# Designing a minibinder for a hydrogenase maturation protease

The target is a hydrogenase maturation protease from Ktedonobacterales.

Target sequence: MNASARLHALIIGIGNPLRSDDGLGWAVAEQLSQDGDMGSAIHTVHQLTPELAQWIAAAELVVMIDASHEGEPGELHIRPVSLCAQPGAVGSHHTTPEELAALTAGLYGHCPPIAVVTMTGVDFSLGEQLSALVSQRLPLVSKAVRQLCTHGL

Starting binder sequence: SFRFLSEERAAAEFLQMVLDIYDGDDSGPDKEELMEAVDRFMARWRDHLSADALERLRRELRRIIFRR

Co-folded model of the target and the binder:
Amino acid sequence: MNASARLHALIIGIGNPLRSDDGLGWAVAEQLSQDGDMGSAIHTVHQLTPELAQWIAAAELVVMIDASHEGEPGELHIRPVSLCAQPGAVGSHHTTPEELAALTAGLYGHCPPIAVVTMTGVDFSLGEQLSALVSQRLPLVSKAVRQLCTHGL
Amino acid sequence: SFRFLSEERAAAEFLQMVLDIYDGDDSGPDKEELMEAVDRFMARWRDHLSADALERLRRELRRIIFRR
């Protein structure tokens, strides 16, 4: 009966932890790893790459965690990734979640639900620590990710 | 469980984090400050990589930052 998928959820922490609040995704990944793992994989990356498509295809749900430069500092936002989205043109060396989802569907014939969870950062200068505001609110991001992994998108 | 895809992949991620900040000329951030930040960050993640992998990565990052 337990011929379940290889991964229940794939959690991807995105960003540069040497750039203060841009390390949000890595920090949440670290916090979640301390709570144990129930069939989920946690991966951290500086930026999305096509290599991730194979891991995405093997998961039942994907949650991407990143900092945002837009919105009110400390604001939590959750959005699903659409397979109908057009690839971004500016910054052509960056793979967007939408482009990666489309690549995954093209290569593997399917793509699981993908959610992007962000928090708006305050400080993006050189530094390996989150700002006080983002650090204080970090548990809200972890909670949102856990709820997505438990209840789905 | 939390893991990098492999120790080689983890090394590539750390390298890209540094290259995102360090552009290879003298107008970049203070090299000693950057290396100190790298050292503190790697210490937080040492339980996820072997000691040998961490030492090799630290040596490579230092070489790149100080252009040796």

All structures and binding effects here are computed rather than measured, and may be mistaken.

## The helix faces and the N-terminal loop

Candidate 1 changes F to K at position 41, in the binder's second helix, where the ring rests on target P17, L18 and W26. With this substitution, the binder is predicted to bind far less strongly than the starting design. No reliable complex emerges, probably because a charged lysine is a poor partner for three nonpolar side chains.

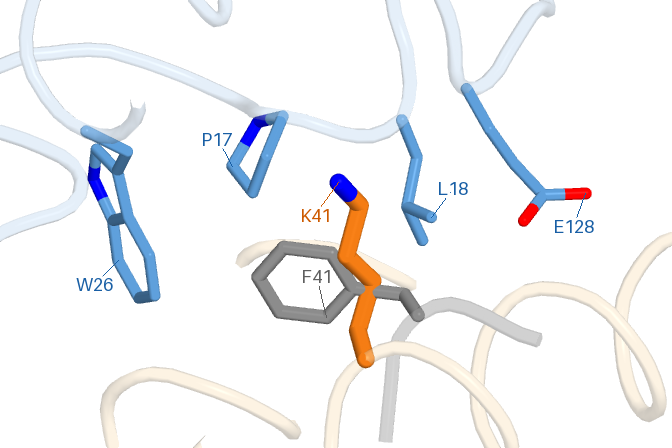
F to K at position 41 beside target P17, L18, W26 and E128, with the old side chain gray, the new one orange and target residues blue. Each close-up shows one of several predicted models, with close polar atoms joined by dashes; the text counts only contacts that most of the models share.

Candidate 2 changes R to F at position 9, in helix 1, where arginine forms a salt bridge with target E51. The computed comparison with the starting design comes out about even. F9 lies against target V45, while binder D20 loses its hydrogen bond to target N16. The new nonpolar contact may roughly repay the polar losses, and the change is not kept.

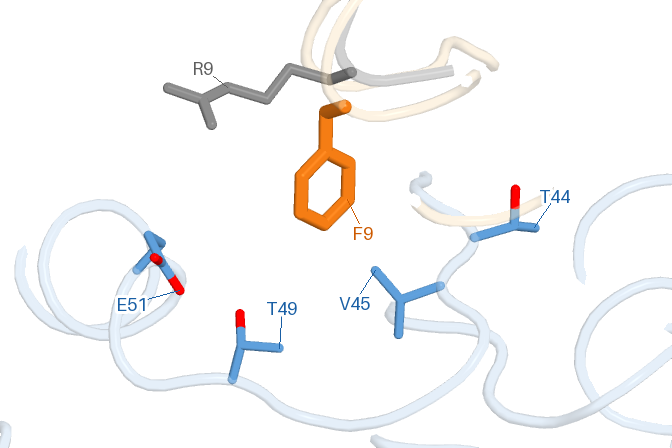
R to F at position 9, with target T44, V45, T49 and E51.

Candidate 3 changes E to Q at position 13, in helix 1. The glutamate touches target V45 and hydrogen-bonds to the backbone of H46. Following this change, the binder is expected to bind more strongly, and it becomes the working design. Q13 makes the same contacts, so these do not explain the gain. Possibly a neutral amide is cheaper to shield from water than a charged carboxylate.

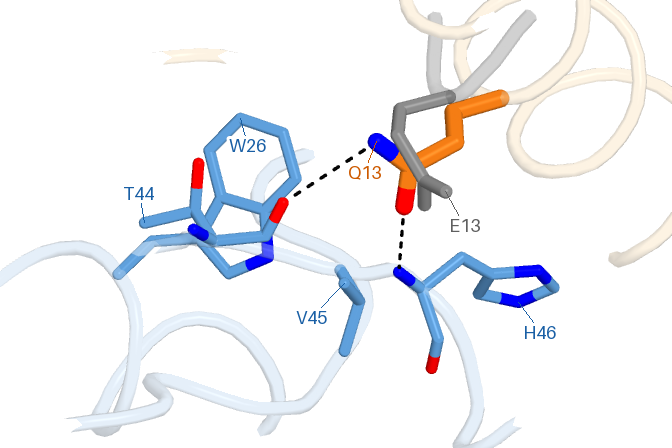
E to Q at position 13, with target W26, T44, V45 and H46.

Candidate 4 changes R to N at position 3, in the N-terminal loop, which here only grazes target I42, H43 and T44. Relative to the working design, predicted complex formation seems unaffected. N3 makes a main-chain hydrogen bond with target I42, which needs no particular side chain. R3 stays.

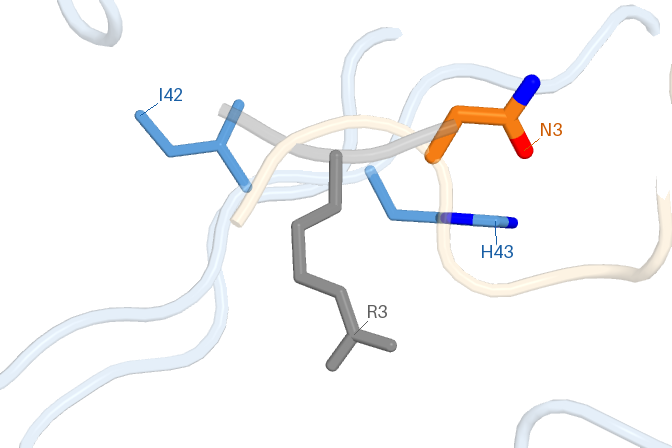
R to N at position 3, with target I42 and H43.

Candidate 5 changes S to N at position 1, whose backbone hydrogen-bonds to the backbones of target S40 and I42. The prediction is neutral for binding, and S1 stays. N1 merely brushes target S40, A41 and I42, suggesting that the bonds at this chain end contribute little.

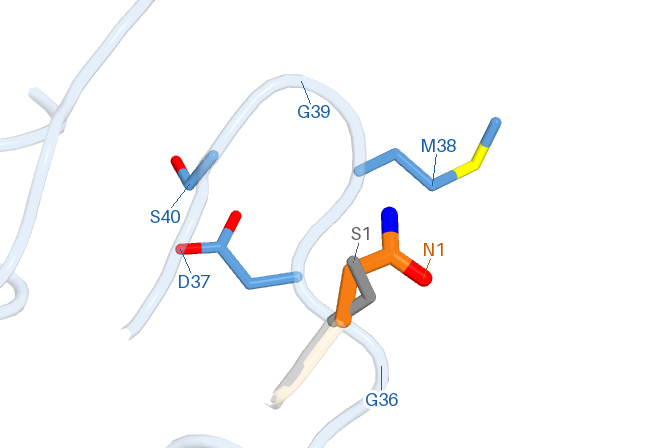
S to N at position 1, beside target G36 through S40.

## Around the target's N16 to R19 loop

Candidate 6 combines D to I at position 20, P to K at position 29 and L to I at position 34. Binder D20, in helix 1, hydrogen-bonds to target N16, pairs with R19 and touches H46, though it lies near the like charge of D22. Binder P29, in a loop, and L34, in helix 2, both touch target L126. Together the changes are predicted to weaken binding greatly and are dropped. The model finds no dependable placement. Losing the aspartate's polar bonds is a plausible cause, but no single change can be blamed.

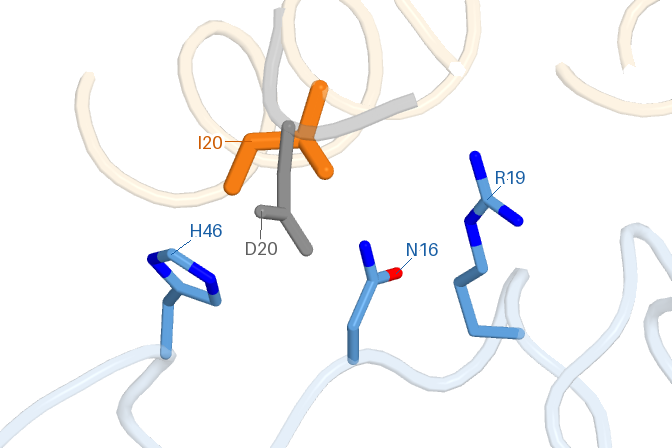
D to I at position 20, with target N16, R19 and H46.

Candidate 7 changes F to V at position 41, again replacing the ring that meets target P17, L18 and W26. This binder is modelled as binding less strongly, so F41 stays. Valine still touches P17 and L18 but misses W26. With the lysine result, this suggests that the site needs reach as well as nonpolar character.

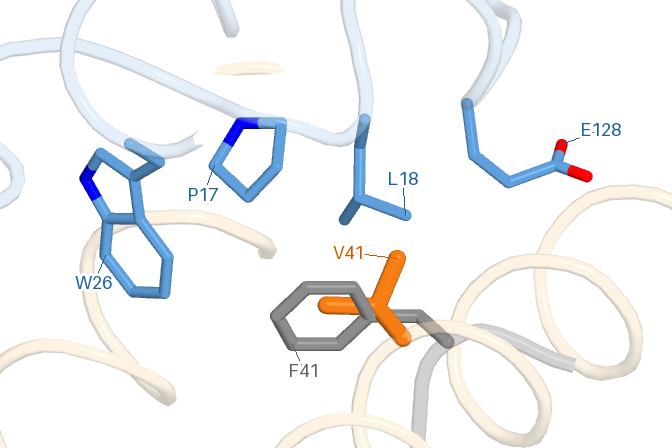
F to V at position 41, with target P17, L18, W26 and E128.

Candidate 8 changes I to N at position 21, in helix 1, where isoleucine leans on target L18 and R19. Against the working design, predicted binding is far worse, and the change is discarded. N21 hydrogen-bonds to R19 and touches L126 but leaves L18, while binder D20 loses its bonds to target N16 and R19. One new hydrogen bond apparently cannot make up for these losses.

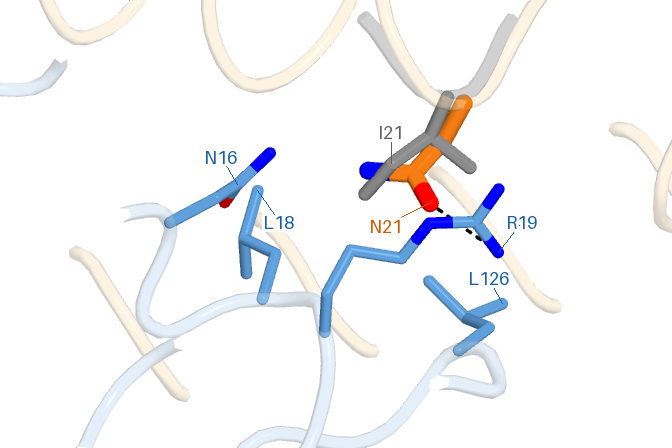
I to N at position 21, with target N16, L18, R19 and L126.

## The aromatic residues near the N terminus

Candidate 9 changes F to Y at position 2, a loop residue lying against target A29, E30, S33, I42 and T44. Afterwards, the binder is expected to bind about as strongly as before, and F2 stays. Tyrosine retains A29, S33 and I42, so the ring probably does similar work with or without a hydroxyl.

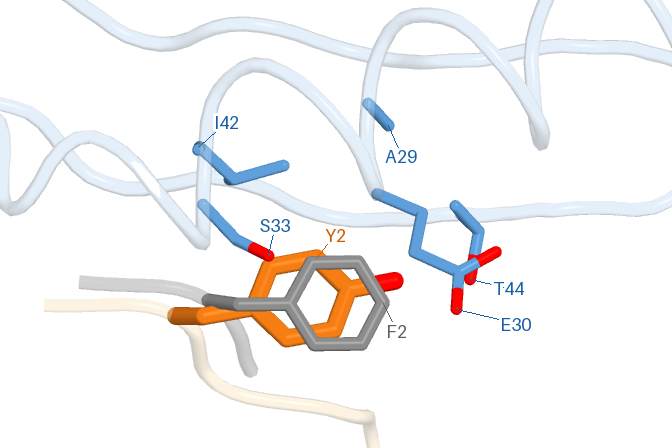
F to Y at position 2, with target A29, E30, S33, I42 and T44.

Candidate 10 changes F to Y at position 4, where the ring touches target W26. In the model, this seems to leave complex formation unaffected, and F4 stays. Y4 meets target H43 instead, and binder F14 also loses contact with W26. Such rearrangement at no clear cost suggests that the loop has several comparable placements.

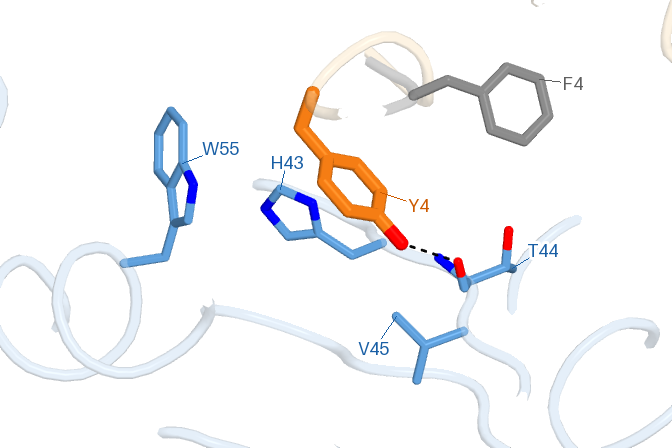
F to Y at position 4, with the old binder laid onto the new pose near target H43, T44, V45 and W55.

## Helix 1 and its neighbors

Candidate 11 changes M to N at position 17, in helix 1. Methionine touches target N16, P17, W26 and H46, and its backbone hydrogen-bonds to N16. The prediction counts this as a gain for binding, making it the working design. N17 gives up P17 and W26 but adds hydrogen bonds to target H46 and the backbone of G15. A short amide seems to suit these polar partners, even though binder D20 loses its bonds to target N16 and R19.

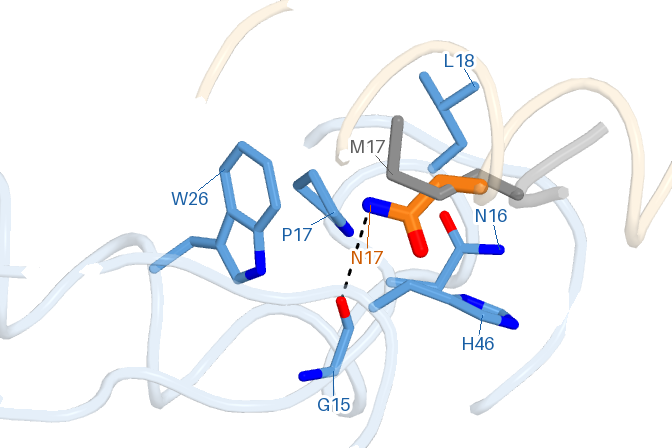
M to N at position 17, with target G15, N16, P17, L18, W26 and H46.

Candidate 12 combines F to L at position 2, L to A at position 5 and F to R at position 41. Binder F2 now sits among target I11, L32, M38, S40, I42 and C149. Binder L5 touches target A41, H43 and W55 and shares a backbone hydrogen bond with I42, while F41 covers P17 and W26. The set is predicted to weaken binding sharply and is dropped. No credible complex is found. A charge at 41 recalls the lysine result, but the smaller loop residues may also contribute.

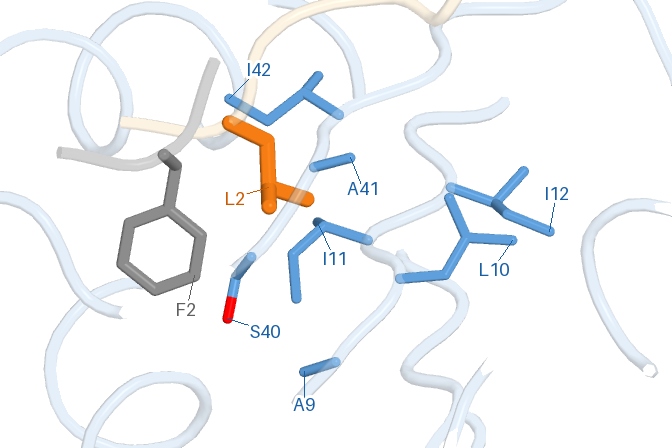
F to L at position 2, with the variant laid onto the earlier design's pose near target A9 through I12 and S40 through I42.

Candidate 13 changes I to V at position 21, shortening the side chain that touches target L18 and R19. With this substitution, the binder is predicted to bind far less strongly, so it is set aside. V21 touches R19 and L126 but not L18. Binder D20 regains its polar bonds, while N17 loses its bond to target G15. As with asparagine at 21, separation from L18 may matter, though it is a small difference for so large an effect.

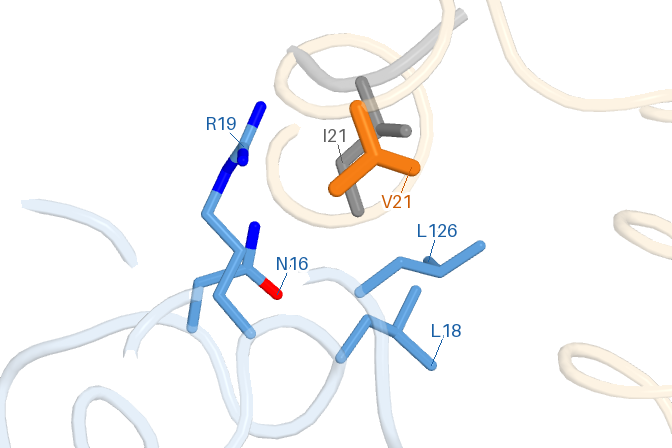
I to V at position 21, with target N16, L18, R19 and L126.

Candidate 14 combines S to R at position 6, R to F at position 9 and I to V at position 21. Binder S6, in the loop, has no stable target contact. R9 touches target H43 and pairs with E51, and I21 meets L18 and R19. The computed comparison favors this candidate, and all three changes enter the working design.

The binder shifts position. R6 finds no lasting partner, F9 lies on target V45, L52 and W55, and V21 reaches L18 as well as R19 and L126. Binder D20 recovers hydrogen bonds to target N16 and R19. Tried singly, F9 is neutral in an earlier design and V21 is very costly in the prediction, so the gain probably depends on the combination, with the shift letting valine reach L18.

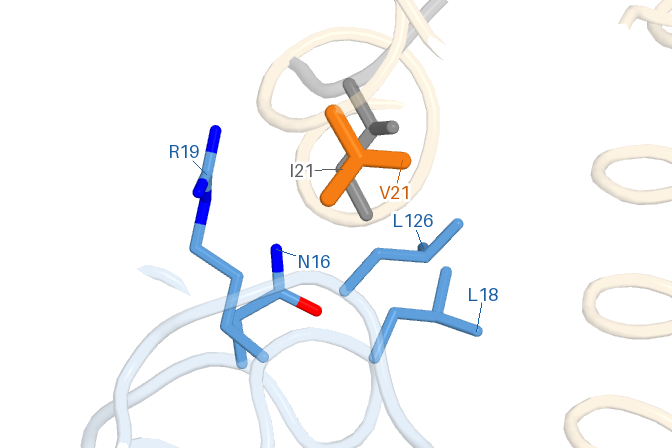
I to V at position 21 in the combined candidate, with target N16, L18, R19 and L126.

## Helices 2 and 3 and nearby positions

Candidate 15 makes three changes in helix 2: A to V at position 37, V to I at position 38 and F to V at position 41. Binder A37 touches target E128, V38 grazes L18, and F41 covers P17, L18 and W26. Following these changes, the binder is expected to bind more weakly, and none is kept. V37 spreads across target L18 and L126 through E128, and I38 meets L18. However, V41 again misses W26, and binder R44 loses its salt bridge to target E30. The added bulk apparently fails to replace the ring.

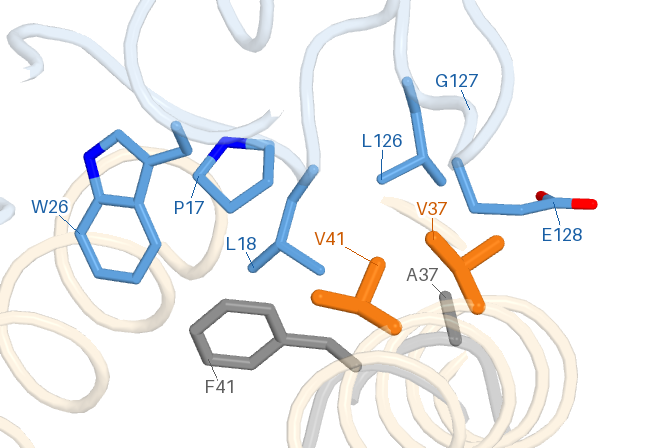
F to V at position 41 and A to V at position 37, with target P17, L18, W26, L126, G127 and E128.

Candidate 16 combines F to L at position 14, H to K at position 48 and S to E at position 50. Binder F14, in helix 1, rests on target W26. H48, in helix 2, is only just in touch with target T44, and the loop residue S50 has no lasting contact. Relative to the working design, the set seems to disfavor the modelled complex and is dropped. K48 gains a salt bridge with target E30 and E50 stays unengaged, but L14 scarcely reaches W26. The binder also moves, taking V21 off target L18 and L126. These nonpolar losses may outweigh the new charge pair.

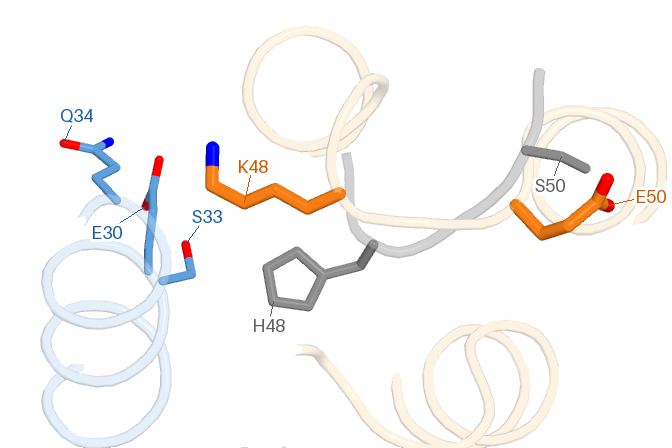
H to K at position 48 and S to E at position 50, with the old binder laid onto the new pose near target E30, S33 and Q34.

Candidate 17 changes R to Q at position 56, in helix 3, where arginine has no persistent target contact. The prediction marks this as a loss for binding, so R56 stays. Glutamine makes no steady contact either, yet the binder shifts and V21 again leaves target L18 and L126. Direct contacts do not explain this, and an effect on the binder's fold or overall charge is only a possibility.

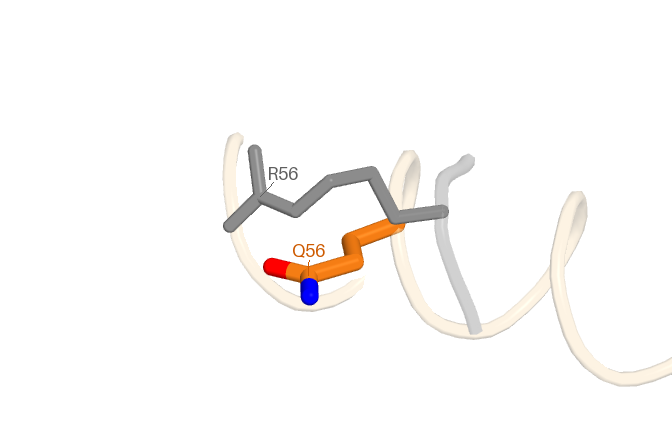
R to Q at position 56, with no target residue close enough to be drawn.

## The interface as a whole

The best design overall is candidate 14. It carries S to R at position 6, R to F at 9, E to Q at 13, M to N at 17 and I to V at 21. It is predicted to bind far better than the starting design, and its interface is modelled with confidence.

Final binder sequence: SFRFLREEFAAAQFLQNVLDVYDGDDSGPDKEELMEAVDRFMARWRDHLSADALERLRRELRRIIFRR

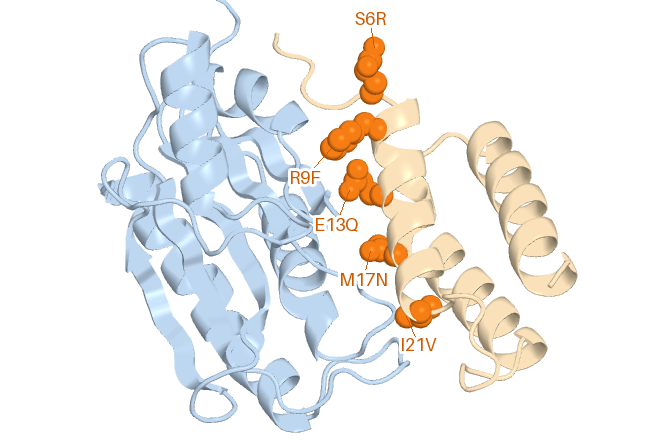
The whole final complex, with the target pale blue, the binder pale orange and side chains that differ from the start as orange spheres.

The predictions favor nonpolar cover for target P17, L18 and W26. A large aromatic at binder position 41 has the clearest support, with F14 and W45 also meeting W26. Position 21 seems to need a nonpolar side chain that reaches target L18, which valine manages only alongside other changes. In that same combination, F9 covers target V45, L52 and W55.

Along target G15, N16 and H46, the predictions favor neutral amides at binder positions 13 and 17. Binder D20, R40 and R44 pair with target R19, E128 and E30 respectively, though none is tested alone. The N-terminal loop tolerates the single polar or aromatic swaps tried there.

The predictions argue against a charged or small residue at 41, asparagine at 21, and changes that pull position 21 away from target L18. They also advise caution with distant positions such as 56, where a change can lower predicted binding without touching the target.